Designing a minibinder against a peptidyl-prolyl isomerase

How does a small helical protein grip a surface that is partly oily and partly polar? The site on our target, a peptidyl-prolyl cis-trans isomerase from FCB group bacteria, mixes aromatic and aliphatic side chains with arginine, asparagine, glutamine and histidine. A binder has to cover the hydrophobic groups without leaving the polar ones short of partners. All structures and binding effects here are predicted by computation, and none is an experimental result.

The target sequence: MGPRPRMVVETDGGEIVVVLAADEAPQTVTTLAEYIEAGHFDGVPFHRVIPNFVAQGGDVVFGDGSGTPGARLTSEFTQIPFVRGVVGMASSGKDTEGSQFFFTHSPQFHLDGAYTAFGWVESGEDAMDRIQPADRIVSVRWMPDPELGGR

The starting binder, 94 residues long: SEEDIEEALEELEEVMKEFEELKEKGVVDVNESIGKVMEYFNKLFEVAEENGEESDFLKELKDRKDDFSSKLMDSDSEEEDEEILDEFVDDFLG

Backbone model:
Amino acid sequence: MGPRPRMVVETDGGEIVVVLAADEAPQTVTTLAEYIEAGHFDGVPFHRVIPNFVAQGGDVVFGDGSGTPGARLTSEFTQIPFVRGVVGMASSGKDTEGSQFFFTHSPQFHLDGAYTAFGWVESGEDAMDRIQPADRIVSVRWMPDPELGGR
Amino acid sequence: SEEDIEEALEELEEVMKEFEELKEKGVVDVNESIGKVMEYFNKLFEVAEENGEESDFLKELKDRKDDFSSKLMDSDSEEEDEEILDEFVDDFLG
């Protein structure tokens, strides 16, 4: 997968390309790759969208934020600061992550060290801004790190 | 300047008073109100950064905004979001 694979999130408002920090949050990125390959994010709503703050989705169990998949993840508190476009894992405290993730619409630096920041939007910030409550993830695709060469 | 900071603060307070008015009328959109509060905090801190100003007041304001944001991240419902916003606005304007 290399240190910087991508997840390509297709929404009704367009495509969002997220760089994944596999070298900084390897367990998180590996688990997301499994959900993506299994198609578990397809059709899942963005159940919590607050303008100028966050857009959160990815509850693969119930779609409403109350779902927890079987195994919880270990928090991987990276050095990636929560600036606009950074993507983090939702949690109820350390080591409680499931499948839910959120985009940040604006700097939220107080989340640094409290949430796993595992990636950032490379393109599609306009599509990120267009996400509305109950919009759905149309699909998510995995892309290997483009710097790996020839795959 | 300090005058630019005061103007940005007044705008933020106006947004908070608008929330109180809409809530009293029973027509509040909680997510829209939170979004406006976040927008005007962002404007306030951008103005402070551009002016190179740092004070105990601005640090305290940032801490209060950060606590507010953290509570919202832990919230599970719009009703809880409204309570968090209501408490924050009451404390901020009081």
């Amino acid at each position: 997968m290399g240190p910087r694979p991508r997840m390509v999130v297709e929404t009704d408002g367009g495509e969002i390309v997220v760089v994944l920090a596999a070298d900084e949050a390897p367990q998180t990125v590996t688990t997301l790759a499994e959900y993506i390959e299994a198609g578990h994010f397809d059709g899942v709503p963005f159940h919590r969208v607050i303008p100028n703050f966050v857009a959160q989705g990815g509850d693969v169990v119930f779609g409403d934020g109350s779902g927890t998949p079987g195994a919880r993840l270990t928090s991987e508190f990276t050095q990636i600061p929560f600036v606009r476009g950074v993507v983090g894992m939702a949690s109820s405290g350390k080591d409680t992550e499931g499948s839910q993730f959120f985009f940040t619409h604006s700097p939220q630096f107080h989340l640094d060290g409290a949430y796993t920041a595992f990636g950032w939007v490379e393109s599609g910030e306009d599509a990120m801004d267009r996400i509305q409550p109950a919009d759905r993830i149309v699909s998510v695709r995995w892309m290997p790190d483009p710097e790996l060469g020839g795959r | 300047s300090e005058e630019d900071i005061e103007e940005a603060l007044e705008e933020l307070e106006e947004v908070m008073k608008e929330f109180e008015e809409l809530k009293e009328k029973g027509v509040v959109d909680v997510n829209e109100s939170i979004g406006k509060v976040m927008e005007y905090f962002n404007k306030l801190f951008e103005v402070a950064e551009e002016n190179g100003e740092e004070s105990d007041f601005l640090k305290e304001l940032k801490d209060r905004k950060d606590d507010f944001s953290s509570k919202l991240m832990d919230s599970d419902s719009e009703e809880e979001d409204e309570e968090i916003l209501d408490e924050f606005v009451d404390d901020f304007l009081g």

Helices 2, 3 and 4 of the binder meet the target. Every edit is to the binder, and each mutant is made from, and compared with, the best design so far.

Problem: What does G35R/E39L, in helix 2, do to the starting design?

Solution: Computed binding falls sharply, and the mutant has no reliable bound arrangement. Binder G35 had hydrogen-bonded through its backbone to target N52, which E39 only grazed. Arginine may not fit where glycine lets the helix approach so closely, though the leucine could also be responsible.

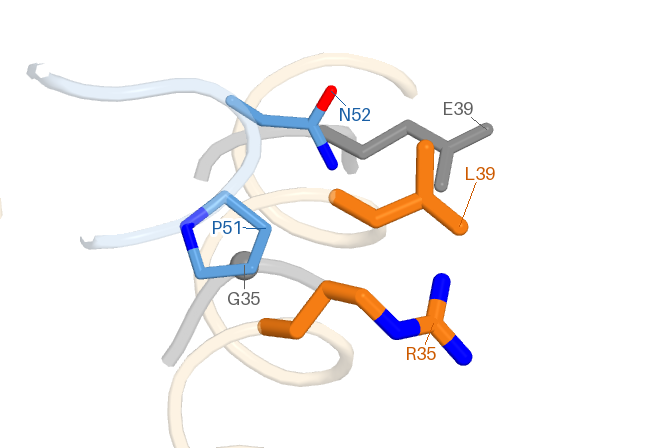
G35R/E39L beside target P51 and N52, with old side chains gray, new ones orange and target residues blue, as in the other close-ups. Only one of the repeated predictions is pictured each time, with dashes for its possible hydrogen bonds; the text counts only contacts that most of the models share.

Problem: How does N42R/L72F, spanning helices 2 and 3, fare?

Solution: It is a poorer predicted binder. Arginine gives up the hydrogen bond from binder N42 to target S106. Phenylalanine keeps both roles of L72, a backbone hydrogen bond to target R48 and contact with target F53. Some new contacts form, but binder G35 and M38 lose their hold on target N52, and K65 loses its bond to target Q108, suggesting a shifted fit.

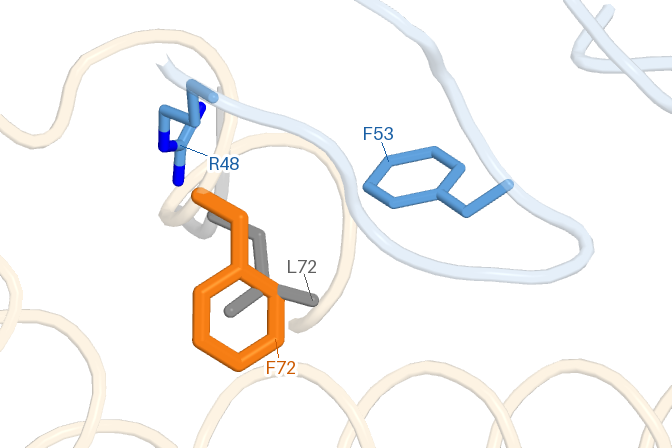
L72F with target R48 and F53.

Problem: What follows from N31F/M38S in helix 2?

Solution: The mutant ranks far lower, with no dependable placement on the target. Binder N31 had hydrogen-bonded to the backbone of target V49, while M38 lay against target N52 and F53. Serine is too short to replace methionine's hydrophobic surface, and phenylalanine may be too bulky; either could explain the loss.

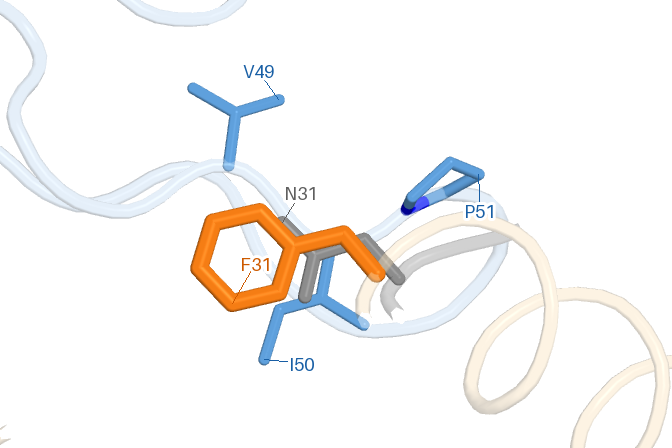
N31F with target V49, I50 and P51.

Problem: And E39R/K65L, in helices 2 and 3?

Solution: It is predicted to bind worse. Arginine makes fuller contact with target N52, but leucine cannot replace the hydrogen bond from binder K65 to target Q108. Bonds from binder N31 to target V49 and from D66 to target H110 also disappear. These polar losses plausibly outweigh the gain.

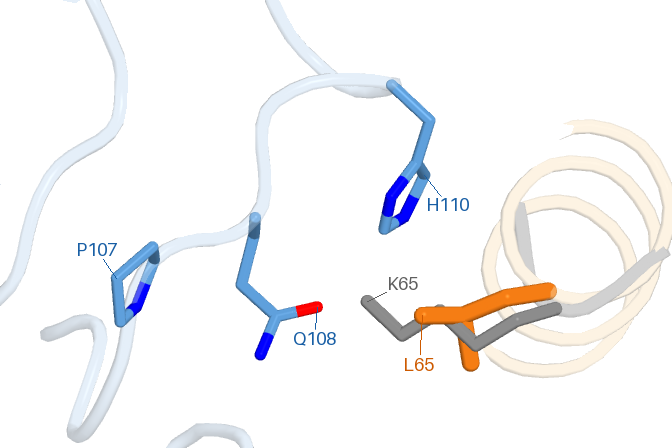
K65L with target P107, Q108 and H110.

Problem: What happens with K65V/M73L in helix 3?

Solution: Computed binding goes down a long way. Valine trades the bond to target Q108 for contact with H110. Binder M73 had nestled among target F53, F102, L111 and Y115; leucine exchanges L111 for V54. Binder N42 gains a bond to the backbone of target P107, but G35 and M38 come away from target N52, and S69 from target H110. Branched leucine may seat differently from flexible methionine, although its effect is not isolated.

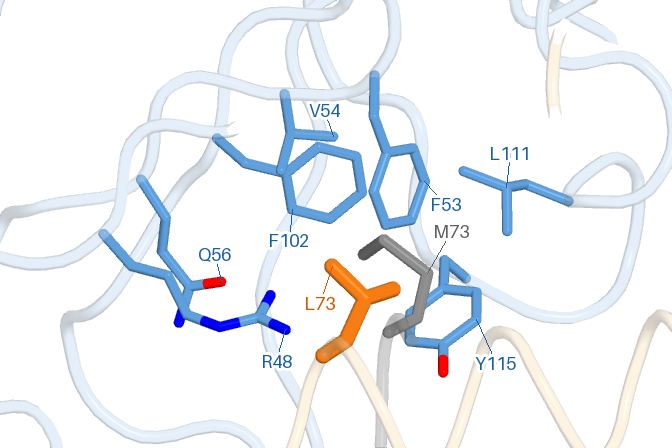
M73L with target R48, F53, V54, Q56, F102, L111 and Y115.

Problem: Where does S70A/D81G, in helices 3 and 4, rank?

Solution: It ranks lower. Binder position 70 only brushes target H110 as either residue, whereas glycine removes the salt bridge from binder D81 to target R48, the likelier cost. Binder N31 also loses its bond to target V49, and M73 shifts from target L111 to V54.

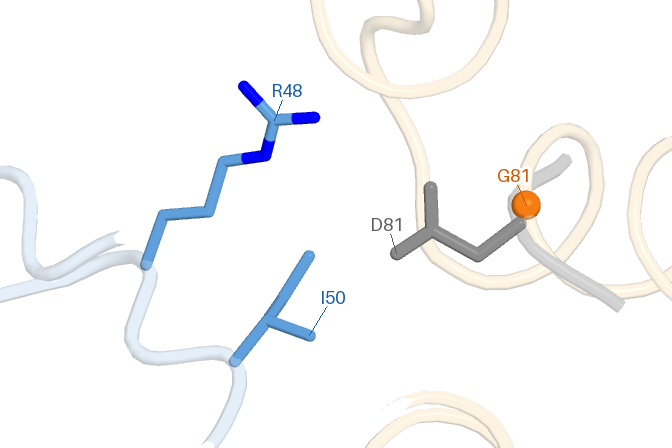
D81G with target R48 and I50.

Problem: What does E39K/S69G, in helices 2 and 3, bring?

Solution: This is a better predicted binder, and both edits are carried forward. Lysine rests against target N52, which glutamate hardly reached. Glycine gives up most of serine's contact with target F53 and H110, and binder D66 loses its bond to H110, but M73 now also reaches target V54. Removing a side chain may let helix 3 settle more favorably, or the lysine may supply the gain.

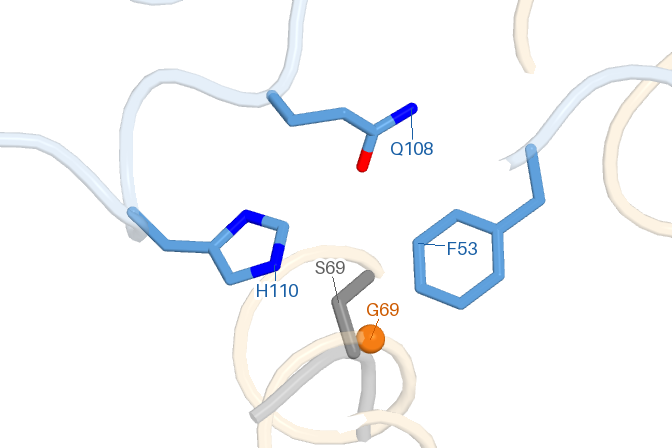
S69G with target F53, Q108 and H110.

Problem: How does S75K/D81E, in a loop and helix 4, compare?

Solution: Computed binding goes down. Glutamate preserves the salt bridge to target R48, but lysine puts a positive charge near that arginine, where binder S75 made only slight contact. Repulsion is a reasonable explanation, though the longer acid may also fit less well.

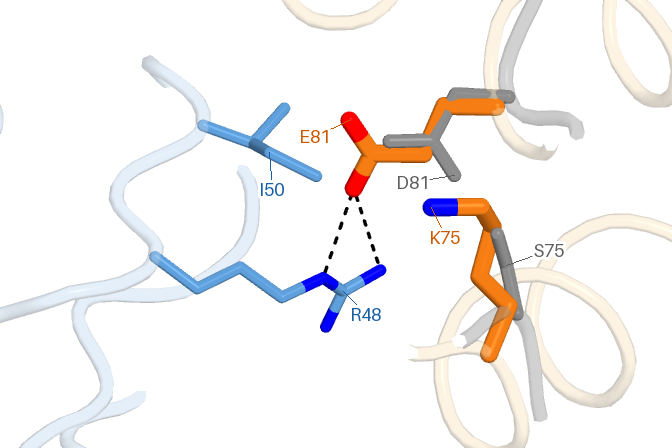
S75K/D81E with target R48 and I50.

Problem: What is the effect of M38Q/L72G, in helices 2 and 3?

Solution: The mutant is predicted to bind far worse, and its position on the target becomes uncertain. Binder M38 and L72 both lay against target F53. Making one polar and removing the other's side chain probably leaves that ring poorly covered, and glycine may loosen the backbone that bonded to target R48.

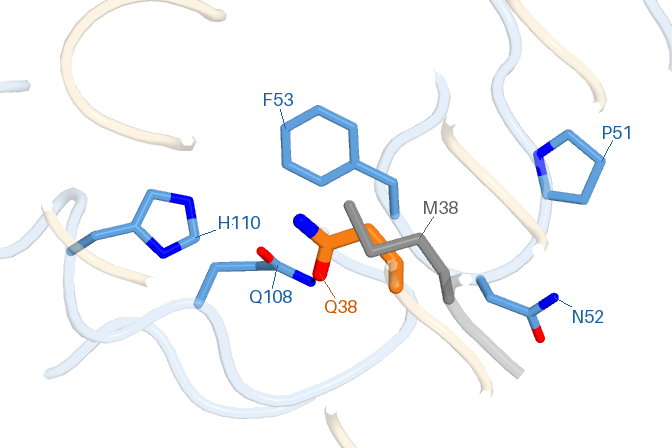
M38Q with target P51, N52, F53, Q108 and H110.

Problem: What about N31Q/M73V, in the same two helices?

Solution: It ranks much lower, and no convincing complex emerges. Binder N31 by now only skims target V49, I50 and P51, while M73 reaches F53, V54, F102, L111 and Y115. Suspicion therefore falls on valine, which is too short to match methionine's reach and less suited to a helix.

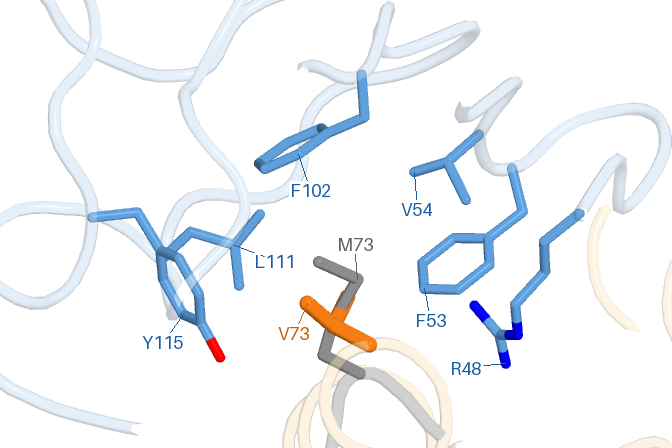
M73V with target R48, F53, V54, F102, L111 and Y115.

Problem: How does N31D/K39R, in helix 2, perform?

Solution: It is a poorer predicted binder. Aspartate skims target V49, I50 and P51 as asparagine did, and arginine meets target N52 as lysine did, so the contacts do not explain the drop. A charge beside hydrophobic residues may be costly to strip of water.

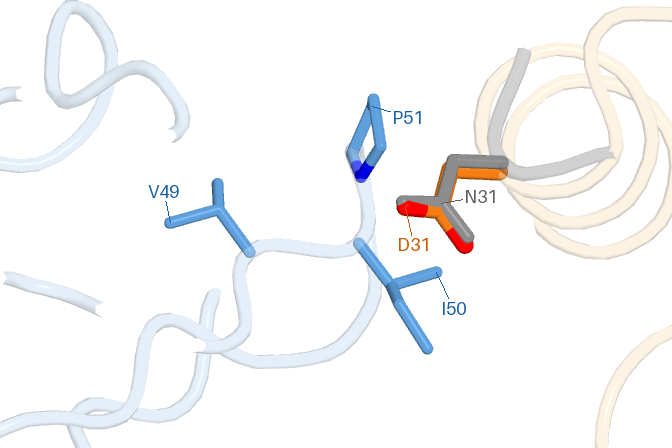
N31D with target V49, I50 and P51.

Problem: What comes of N31L/V47Y, also in helix 2?

Solution: Computed binding goes up, and this mutant becomes the best design so far. Leucine lies against target I50, a natural hydrophobic pairing. Binder N42 gains a hydrogen bond to the backbone of target N52, and D66 regains its bond to target H110. Binder position 47 has no lasting target contact as either residue, so leucine is the likelier contributor, though an indirect effect of tyrosine remains possible.

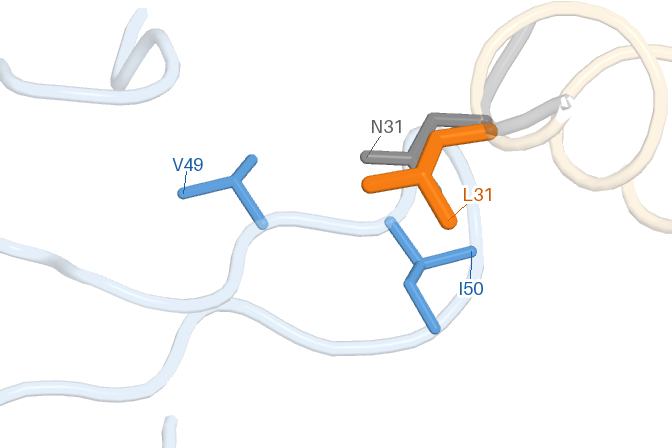
N31L with target V49 and I50.

Problem: What does M73F/S75Q, in helix 3 and the following loop, do?

Solution: It is a much poorer predicted binder. Phenylalanine picks up target L111 but loses F53, while glutamine leans on target R48. Binder K39 leaves target N52, and D66 loses its bond to target H110. The rigid ring may push the interface out of register, though glutamine could share the blame.

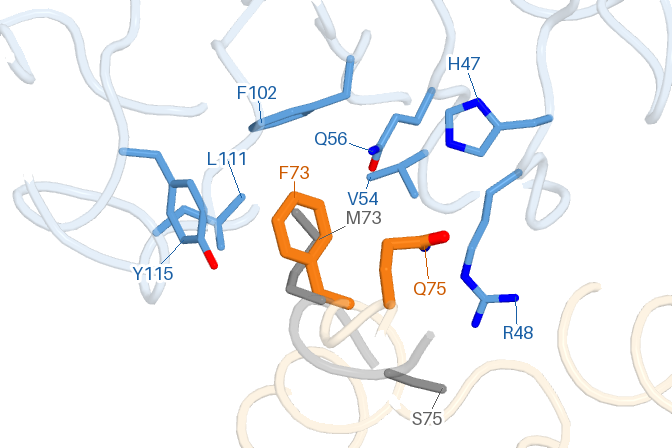
M73F/S75Q with target H47, R48, V54, Q56, F102, L111 and Y115.

Problem: Where does K39D/K65L, in helices 2 and 3, land?

Solution: It ranks far lower. Aspartate still touches target N52, and leucine loses only the light contact of binder K65 with target P107, Q108 and H110. Such small changes do not account for the fall. The binder is already very acidic, so losing two lysines and adding an acid may be electrostatically unfavorable.

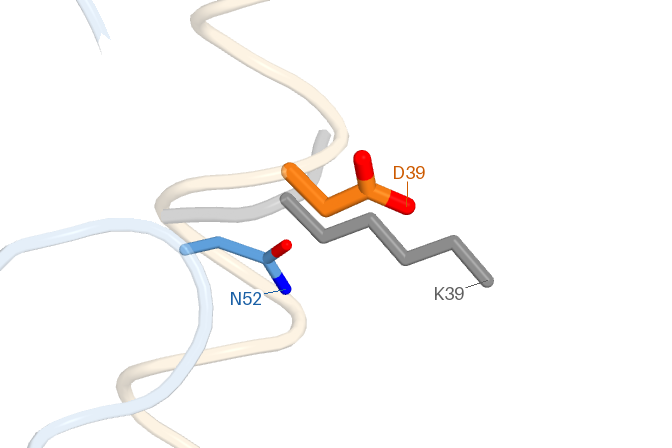
K39D with target N52.

Problem: What does E11K/E53N, in helix 1 and a loop, change?

Solution: Computed binding stays about level, and the edits are not kept. Neither binder position has a lasting target contact before or after. Charge changes here appear to matter little.

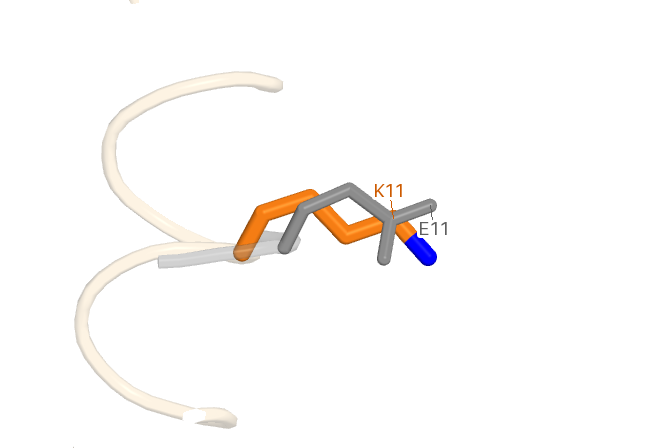
E11K, with no target residue near enough to be drawn.

Problem: How does L72M/D81Y, in helices 3 and 4, fare?

Solution: It is predicted to bind much worse, with no trustworthy bound arrangement. Both original binder residues engaged target R48, L72 through its backbone and D81 through its charge. Tyrosine cannot form the salt bridge, which seems the larger loss, but methionine may also sit differently against target F53.

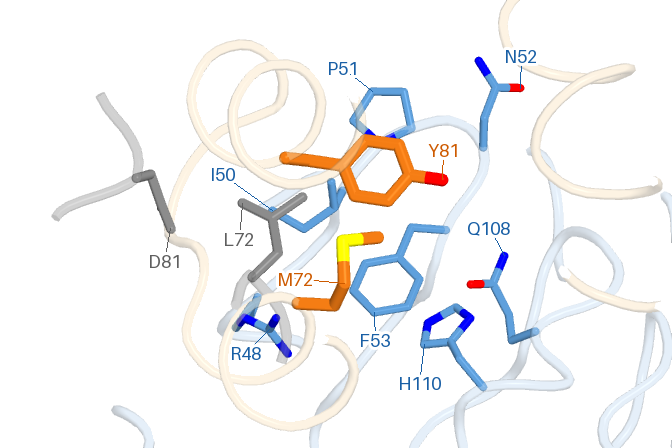
L72M/D81Y with target R48, I50, P51, N52, F53, Q108 and H110.

The best design overall carries N31L/E39K/V47Y/S69G. It is a far better predicted binder than the start, and its interface is modelled with confidence.

Its sequence: SEEDIEEALEELEEVMKEFEELKEKGVVDVLESIGKVMKYFNKLFEYAEENGEESDFLKELKDRKDDFGSKLMDSDSEEEDEEILDEFVDDFLG

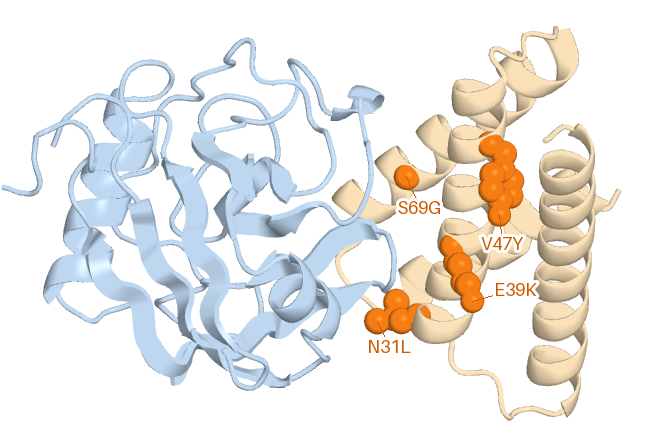
The final complex, with the target pale blue, the binder pale orange and side chains that differ from the start as orange spheres.

So what does this target want? Since the edits come in pairs, preferences at single positions are inferences. The predictions favor a hydrophobic core: binder L31 and I34 against target I50, M38 and L72 against target F53, and flexible M73 among target F53, V54, F102 and Y115. Mutants with leucine, valine or phenylalanine at 73 all rank far lower.

Around that core, they favor glycine at binder position 35 and lysine at 39 beside target N52, asparagine at 42 bonding to target N52 and S106, and aspartate at 66 bonding to target H110. Target R48 is served by the backbone of binder L72 and the charge of D81. The favored design also keeps lysine at 65 and has glycine at 69. The predictions argue against bulk at binder position 35, polar residues at 38, a hydrophobic replacement at 65, positive charge at 75 and loss of the acid at 81.